# An antibody Fv against dihydrodipicolinate reductase

A phenylalanine on a target loop is the landmark of this site, with side chains from both antibody chains gathered around it. The target is dihydrodipicolinate reductase from Rhodobacterales, possibly just one domain of it.

Target sequence: MCPKTNRFPPTVNAMSVPMALVLVMSLATPCWAQGTQNIRTRDEFLALVEGARLSTLGMVMRIRGDGSITGRAFGTPLRGTWDWSDTYFCSALRFGGRNHARNCQTVMVISHTLRMTEDEGRGLFTDFWLRR

Starting heavy and light chains: VH: EVQLVQSGGDLVQPGGSLRLSCAVSGFTLSNYFMTWVRQAPGRGLEWVSLIAPKDIKLYADSVKGRFTISRDNSKNTLYLQMNSLRVEDTAVYYCARAEGPIGDGAREEYWGQGTLVTVSS VL: DIQMTQSPSALSASVGDRVTITCQASQDVDNFLNWYQQKPGKAPKLLIYDASNLATGVPSRFSGGGSGTDFTFTISSLQPEDIATYYCHQLDDSKFTFGQGTKVELK

This is the structural model for those sequences.
Amino acid sequence: MCPKTNRFPPTVNAMSVPMALVLVMSLATPCWAQGTQNIRTRDEFLALVEGARLSTLGMVMRIRGDGSITGRAFGTPLRGTWDWSDTYFCSALRFGGRNHARNCQTVMVISHTLRMTEDEGRGLFTDFWLRR
Amino acid sequence: EVQLVQSGGDLVQPGGSLRLSCAVSGFTLSNYFMTWVRQAPGRGLEWVSLIAPKDIKLYADSVKGRFTISRDNSKNTLYLQMNSLRVEDTAVYYCARAEGPIGDGAREEYWGQGTLVTVSS
Amino acid sequence: DIQMTQSPSALSASVGDRVTITCQASQDVDNFLNWYQQKPGKAPKLLIYDASNLATGVPSRFSGGGSGTDFTFTISSLQPEDIATYYCHQLDDSKFTFGQGTKVELK
Repeated sequence: MCPKTNRFPPTVNAMSVPMALVLVMSLATPCWAQGTQNIRTRDEFLALVEGARLSTLGMVMRIRGDGSITGRAFGTPLRGTWDWSDTYFCSALRFGGRNHARNCQTVMVISHTLRMTEDEGRGLFTDFWLRR
Repeated sequence: EVQLVQSGGDLVQPGGSLRLSCAVSGFTLSNYFMTWVRQAPGRGLEWVSLIAPKDIKLYADSVKGRFTISRDNSKNTLYLQMNSLRVEDTAVYYCARAEGPIGDGAREEYWGQGTLVTVSS
Repeated sequence: DIQMTQSPSALSASVGDRVTITCQASQDVDNFLNWYQQKPGKAPKLLIYDASNLATGVPSRFSGGGSGTDFTFTISSLQPEDIATYYCHQLDDSKFTFGQGTKVELK
């Protein structure tokens, strides 16, 4: 049984680690690293979100492999487009009569939630529950 | 640890204005949904307003056009500006960190202590 | 607006009794429904989130169920400290409405 922790492990950039080191680290993965994962590729992202509803307070959306986003936000229709660029989820949304310009976000799984952090990880984050 | 400390409640005349404050500590205000909920004396809970990340603001129909939710991130403080007050706005007002997804599956919700607003001539 | 109707408005029960409160939504709210406990002079306390999940530190005698429009809240064995008013609260629509409340008293 893993103890819960309020702290994430120190940032380790897995993209710079050789494949053999990644396999060794996987065999020795400490309990506190379970339930957190940076999503770095389009295929990882789609495996996670395709067919799921992403929901938070007043907002629900579906992200599809064709680059479309549909849903509801605060009682109004939500529409959008997305693409994957480098290690980022980049989306543009429209809801509530307003356009929300394309922003590239880091994607992290934290236990059973998906955290999207704006401005390539430097901005505000939004946590989504993944519901199937 | 996490605290929401409210202030600004008062007795005001109909048509008057009042600003409620909710000073938070133990978390970064701008990352969370924040809400105002009120309770008239002897009555049930009534949702008033919510502010989401990216400053998306929602209001109950009964207060829309009269109340404005806002926050000052440098002061870590949530506000409710109440204008054109009516007798039916008399209530204890609560601020809260609204519940939403939390990374490890644990759910915790935090409420202020409440502040009384009385609208009376 | 989504109307939330609780039943009953009040009830009396003895220590150890099973208490059931229902909440009906005027529209499908999926499972975006919370249950709150409020004691006089205190802020509300979250007990159940997303219809059926216990909030942190909430005793296991509390439970919730349902989805869509029909929801139940149950105290399996009423304790003296459970005397309070209970509210359902929907979080699906842009007007996050509460039920009218159910006052639970000792018989």

All structures and binding outcomes here are computed, not measured. Numbering runs sequentially along each chain.

That phenylalanine is target F74. The starting antibody also covers the target's L57, a strand running from F125 to W129, and the charged R53, R72, E118 and R131. Each variant is compared with the reference, the best design up to that point.

## The CDR3 loops and their neighbours

I'm curious: is heavy-chain D104->G predicted to hold the target more firmly than the reference does? No, about as firmly. This CDR-H3 aspartate only grazes target S111, and glycine grazes I110 and S111 in a shifted pose. The carboxylate seems to contribute little, and the reference stays as it is.

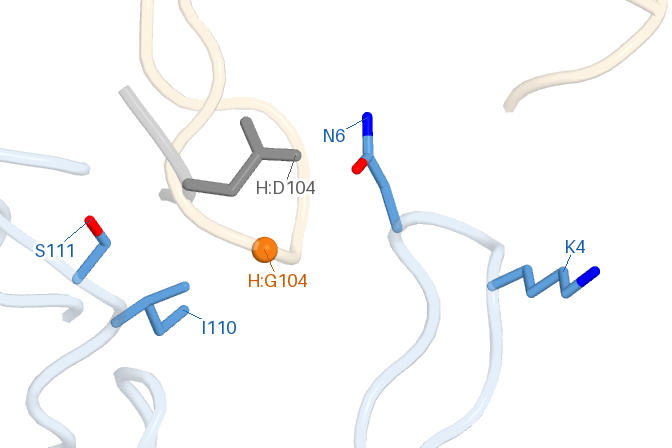
Heavy-chain D104->G near target I110 and S111, with the old side chain gray, the new one orange and target residues blue. These views use one predicted model apiece and draw its polar contacts as dashes; the text goes by what most predictions agree on, which may be fewer bonds.

Which better describes light-chain D93->S, a stronger predicted binder or a weaker one? A stronger one, and it becomes the reference. The CDR-L3 aspartate brushes target G75, while serine makes no lasting contact, and heavy-chain P101 loses its packing on target D127. The contacts do not explain the gain, though shedding a charge with no partner may help.

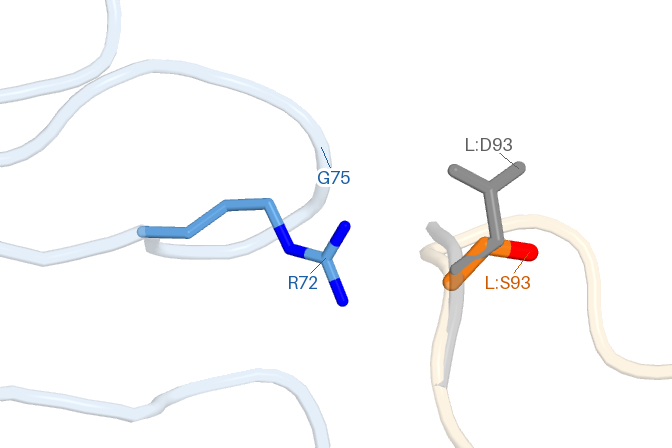
Light-chain D93->S near target R72 and G75.

Is heavy-chain L50->Y bad news for modelled binding? Yes, binding suffers badly. The CDR-H2 leucine lightly touches target L57, and with tyrosine the complex cannot be placed with confidence. The larger ring may not fit, but that is a guess without a reliable structure.

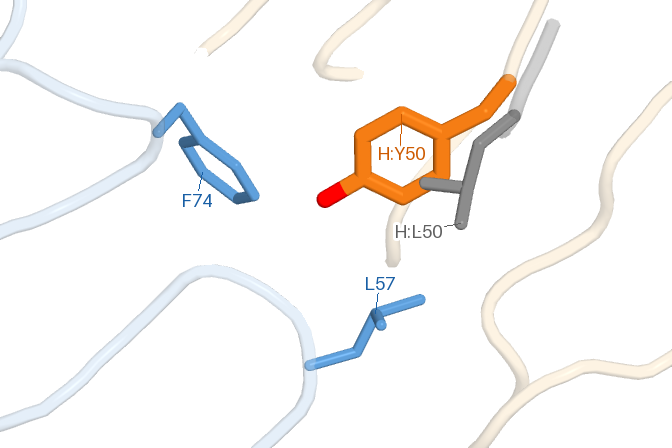
Heavy-chain L50->Y with target L57 and F74.

Is heavy-chain G100->T neutral as far as predicted binding goes? No, it is beneficial, and it is carried forward. Neither residue holds a contact with the target, but neighbouring heavy-chain P101 gains packing on target D127 and F128. Threonine allows fewer backbone shapes than glycine, so it may steady CDR-H3 against that strand.

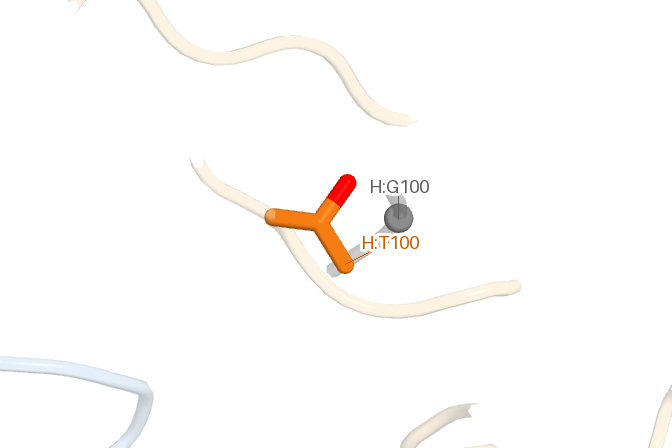
Heavy-chain G100->T, with no target residue close enough to draw.

## CDR-H1 and the light-chain loops

Should I expect heavy-chain F33->Y to leave binding intact, or change it? Expect a large change for the worse. The CDR-H1 phenylalanine packs on target L57, and tyrosine keeps that contact while adding a hydrogen bond to the L57 backbone. Heavy-chain E108 also gains a salt bridge with target R7. However, heavy-chain P101 comes off target D127 and F128, and light-chain D50 loses its salt bridge with target R131. Accommodating the hydroxyl may pull the wider interface out of position.

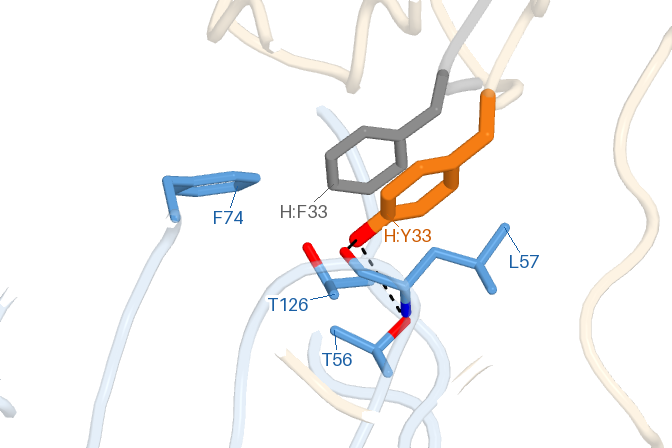
Heavy-chain F33->Y with target T56, L57 and F74.

Does light-chain A55->G disrupt the modelled association? Yes, it does. Neither residue at this CDR-L2 position has a stable target contact, and light-chain F32 actually gains packing on target S55. The contacts leave the loss unexplained, although glycine might loosen the loop.

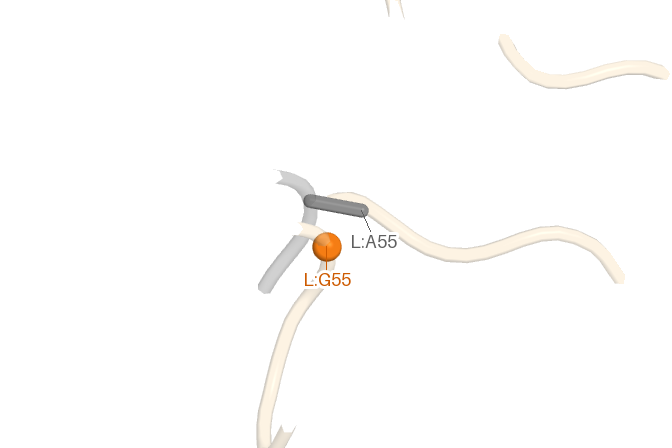
Light-chain A55->G, with no target residue within drawing range.

Would heavy-chain N31->F give a firmer predicted hold on the target? No, a much less firm one. The CDR-H1 asparagine packs on target F125 and hydrogen-bonds to its backbone. Phenylalanine packs on L124 and F125 but cannot make that bond, and light-chain F96 loses contact with target L57. The exposed backbone here appears to need a polar partner more than extra hydrophobic surface.

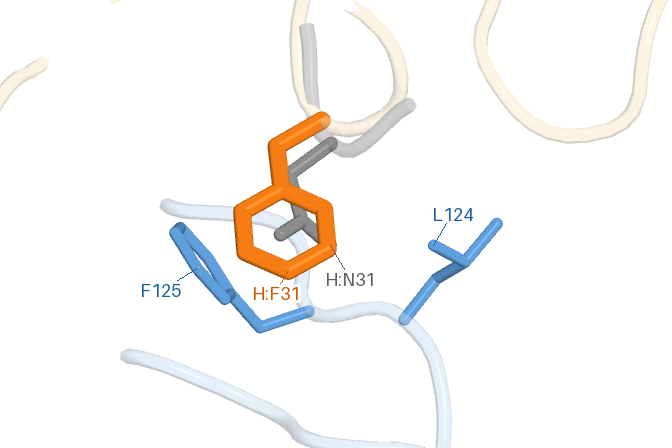
Heavy-chain N31->F beside target L124 and F125.

Is light-chain F96->V a stronger or a weaker binder in the model? A weaker one. The CDR-L3 ring rests on target L57 and F74, and valine keeps neither contact, probably because it is too short. The backbone hydrogen bond between light-chain D92 and target G75 also goes, while heavy-chain I102 gains packing on target R7.

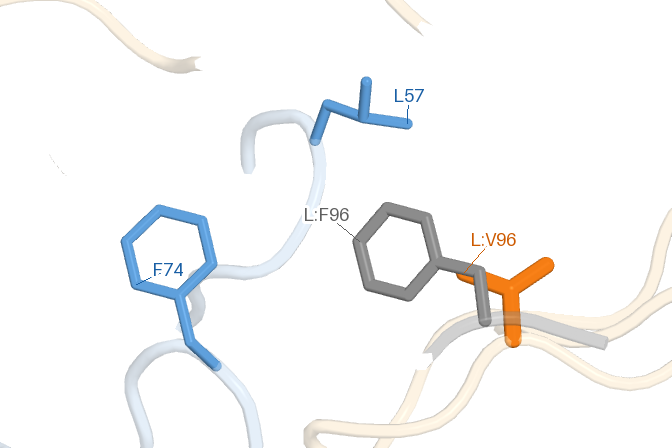
Light-chain F96->V with target L57 and F74.

## CDR-H3 and the light-chain framework

Does heavy-chain G105->F spell trouble for predicted binding? Yes, binding suffers. The CDR-H3 glycine skims target H112, T113 and W129, whereas phenylalanine finds no settled contact. The loop may rely on glycine's small size or backbone freedom to lie close to the target.

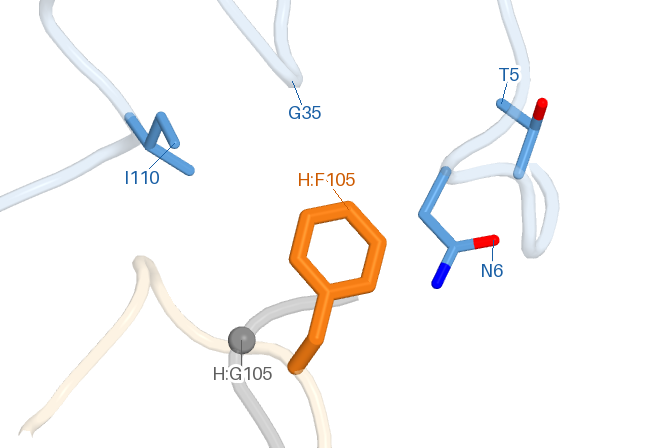
Heavy-chain G105->F near target N6 and I110, with the old binder laid onto the new pose.

Is light-chain Y49->W a neutral change in the model? No, it improves predicted binding and joins the reference. Both rings at this framework position pack on target W129, and the broader indole may cover it better. CDR-H3 also engages the target's N-terminal loop: heavy-chain I102 packs on N6, heavy-chain G103 makes a backbone hydrogen bond with N6, and heavy-chain E108 pairs with R7. In exchange, heavy-chain P101 leaves target W129, light-chain D50 parts from target R131, and light-chain D92 loses its bond to target G75. The benefit may come from this whole rearrangement.

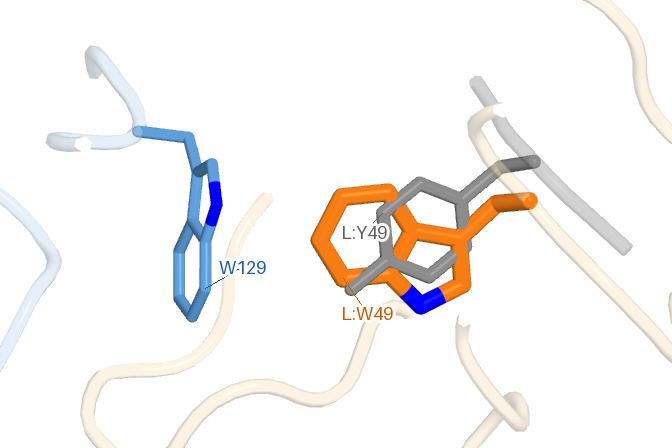
Light-chain Y49->W against target W129.

Is heavy-chain I102->N expected to preserve binding, or alter it? Alter it, greatly for the worse. Isoleucine packs on target N6, while asparagine instead bonds to target T113 through its own backbone. Heavy-chain P101 regains target W129, but heavy-chain G103 loses its bond with N6 and light-chain D30 its salt bridge with target R72. The nonpolar side chain may help hold CDR-H3 against the N-terminal loop.

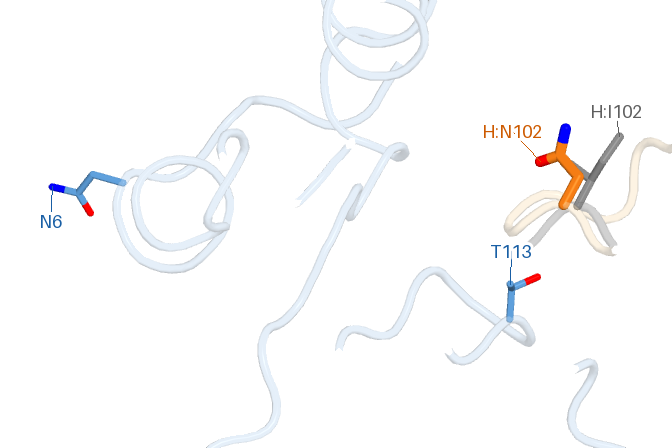
Heavy-chain I102->N with target N6 and T113.

## Around the target's phenylalanines and arginines

Does light-chain S94->L disrupt the predicted association? Yes, severely. The CDR-L3 serine just brushes target F74 and G75. Leucine packs on F74, and light-chain D92 recovers its backbone bond with G75. Yet light-chain D30 loses target R72, light-chain F32 loses target S55, and heavy-chain I102 loses target N6. The added bulk may lever the antibody away from those contacts.

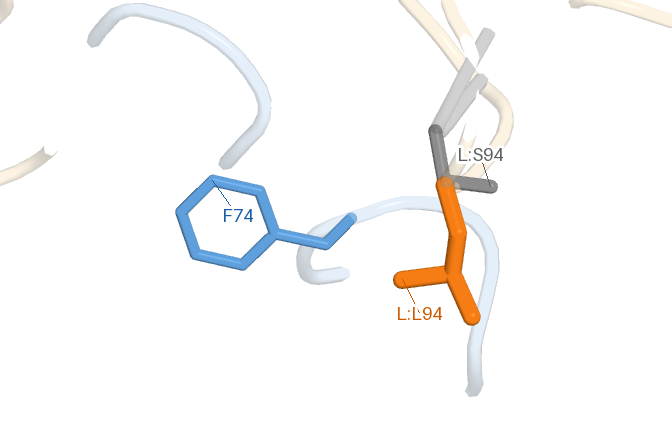
Light-chain S94->L beside target F74.

I wonder, does heavy-chain Y32->L tighten the modelled grip? No, it loosens it greatly. The CDR-H1 tyrosine packs on target F125, and leucine has no persistent contact. Heavy-chain N31 also stops packing on F125, and CDR-H3 loses its packing on target D127 and a bond to target N6. Contacts gained with target F74, W129 and R131 do not compensate, suggesting that the ring anchors this edge of the interface.

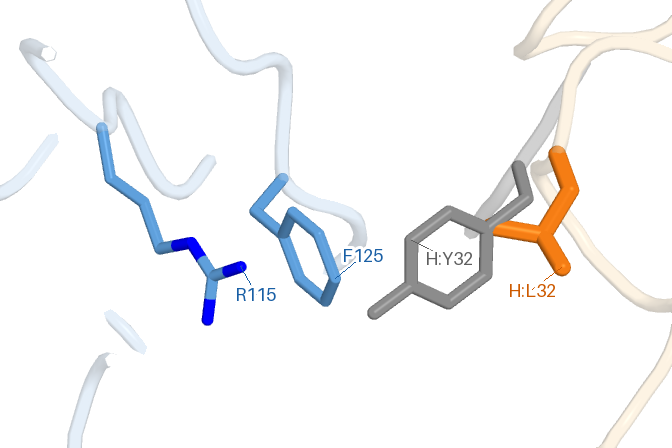
Heavy-chain Y32->L with target R115 and F125.

Stronger or weaker: how is light-chain N31->E predicted to bind? More weakly. The CDR-L1 asparagine hydrogen-bonds to target R53. Glutamate forms salt bridges with R53 and R131 and packs on the latter, and light-chain D50 pairs with R131 too. Meanwhile, heavy-chain P101 gains contacts with target T113 and W129 but loses D127, and heavy-chain G103 loses its bond to target N6. The charges match well, but the disturbance to CDR-H3 may outweigh them.

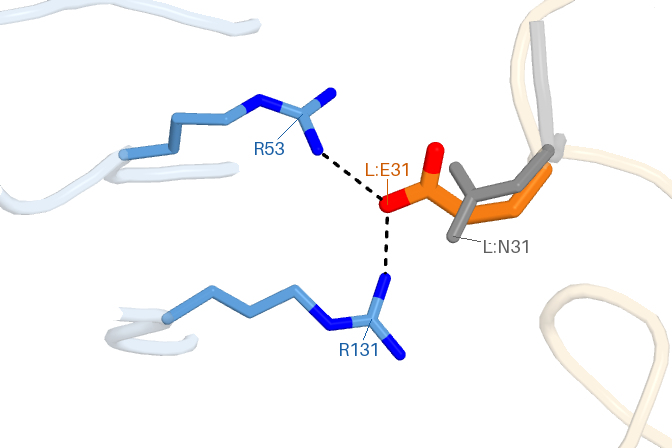
Light-chain N31->E with target R53 and R131.

Is light-chain F32->S bad news for computed binding? Yes, binding falls. This CDR-L1 ring lies across target R53, S55 and V60, and serine trades that packing for a hydrogen bond to R131. Light-chain D50 and F96 gain contacts with target R131 and G58 respectively, but heavy-chain I102 leaves target N6 and light-chain D30 leaves target R72. A small polar group seems a poor substitute for a broad, flat surface.

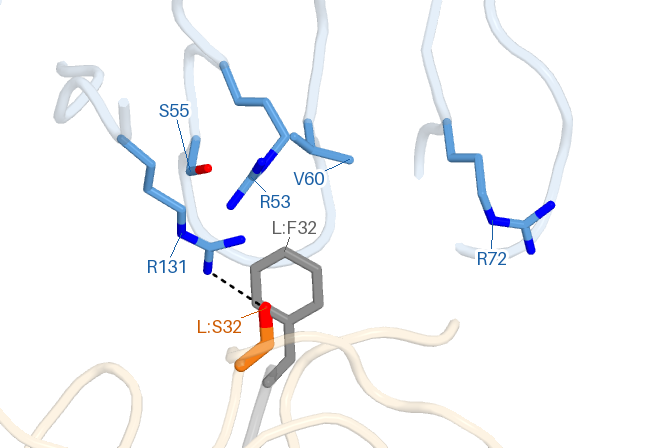
Light-chain F32->S among target R53, S55, V60, R72 and R131.

## CDR-H3 and CDR-H2

Is heavy-chain I102->S neutral for predicted binding? No, it is highly detrimental. Serine gives up isoleucine's packing on target N6 and makes no regular contact of its own. Heavy-chain G103 loses its bond to target T113, and the salt bridges from heavy-chain E108 to target R7 and light-chain D30 to target R72 break, although light-chain D50 regains target R131. Together with the asparagine variant, this suggests a need for nonpolar bulk here.

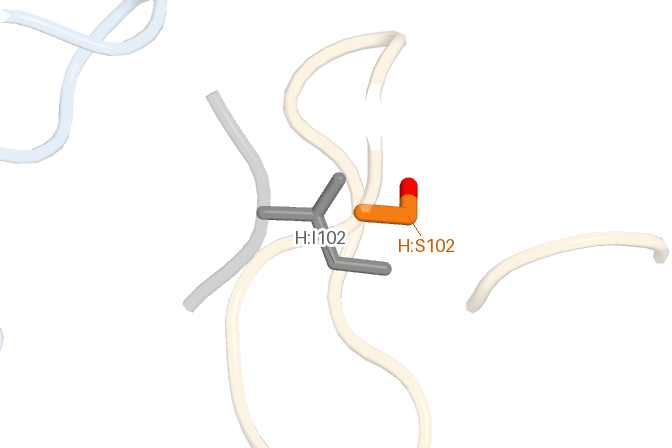
Heavy-chain I102->S, with the old binder laid onto the new pose and no target residue near enough to draw.

Should I expect binding to survive heavy-chain A52->F unchanged? No, the prediction is much worse. The CDR-H2 alanine makes glancing contact with target F74, and phenylalanine packs against it. Contacts with target W129 and G75 return, but heavy-chain I56 loses target F95 and heavy-chain I102 loses target N6. As with light-chain S94->L, a larger side chain beside F74 seems to displace contacts elsewhere.

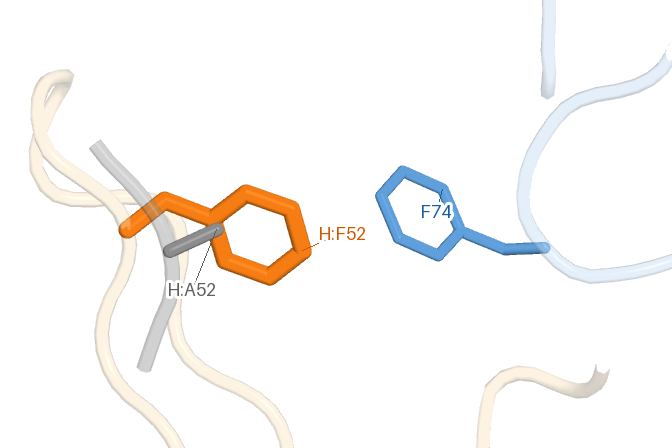
Heavy-chain A52->F beside target F74.

## The whole interface

The best design combines light-chain D93->S + heavy-chain G100->T + light-chain Y49->W. It is predicted to bind far better than the starting antibody, and its interface is modelled with confidence.

Final sequences: VH: EVQLVQSGGDLVQPGGSLRLSCAVSGFTLSNYFMTWVRQAPGRGLEWVSLIAPKDIKLYADSVKGRFTISRDNSKNTLYLQMNSLRVEDTAVYYCARAETPIGDGAREEYWGQGTLVTVSS VL: DIQMTQSPSALSASVGDRVTITCQASQDVDNFLNWYQQKPGKAPKLLIWDASNLATGVPSRFSGGGSGTDFTFTISSLQPEDIATYYCHQLDSSKFTFGQGTKVELK

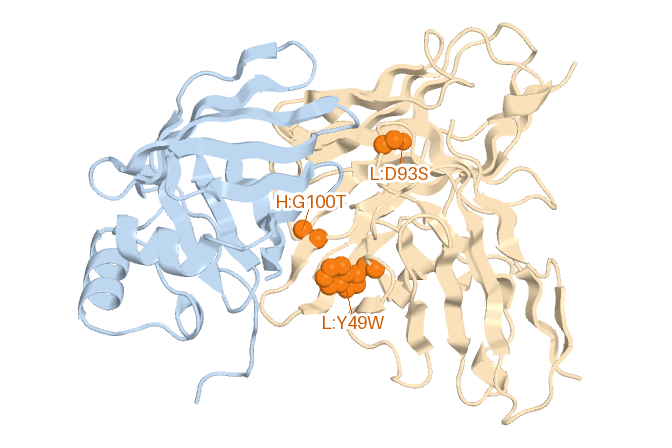
The final complex, with the target pale blue, the binder pale orange and side chains that differ from the start as orange spheres.

The predictions favor a closely fitted hydrophobic centre. Target L57 and F74 are covered by heavy-chain F33, L50, I56 and L58 and light-chain L91 and F96. The model prefers phenylalanine at heavy-chain 33 and light-chain 96, leucine over tyrosine at heavy-chain 50, and small residues at heavy-chain 52 and light-chain 94.

Around that centre, it favors rings at heavy-chain Y32 against target F125, light-chain F32 across target R53, S55 and V60, and light-chain W49 on target W129. Heavy-chain N31 supplies a polar partner for the F125 backbone. In CDR-H3, P101 packs on target T113 and D127 and I102 on target N6, with threonine preferred at 100 and glycine at 105.

Charge pairs line the rim: light-chain D30 with target R53 and R72, light-chain D92 with R72, heavy-chain K54 with target E118, and heavy-chain E108 with target R7. Neutral residues fare better than acidic ones at light-chain 31 and 93.

The predictions argue against crowding target F74, shrinking the contacting rings, putting asparagine or serine at heavy-chain 102, or putting glycine at light-chain 55. They favor a new hydrogen bond or salt bridge only if the surrounding interface can stay in place.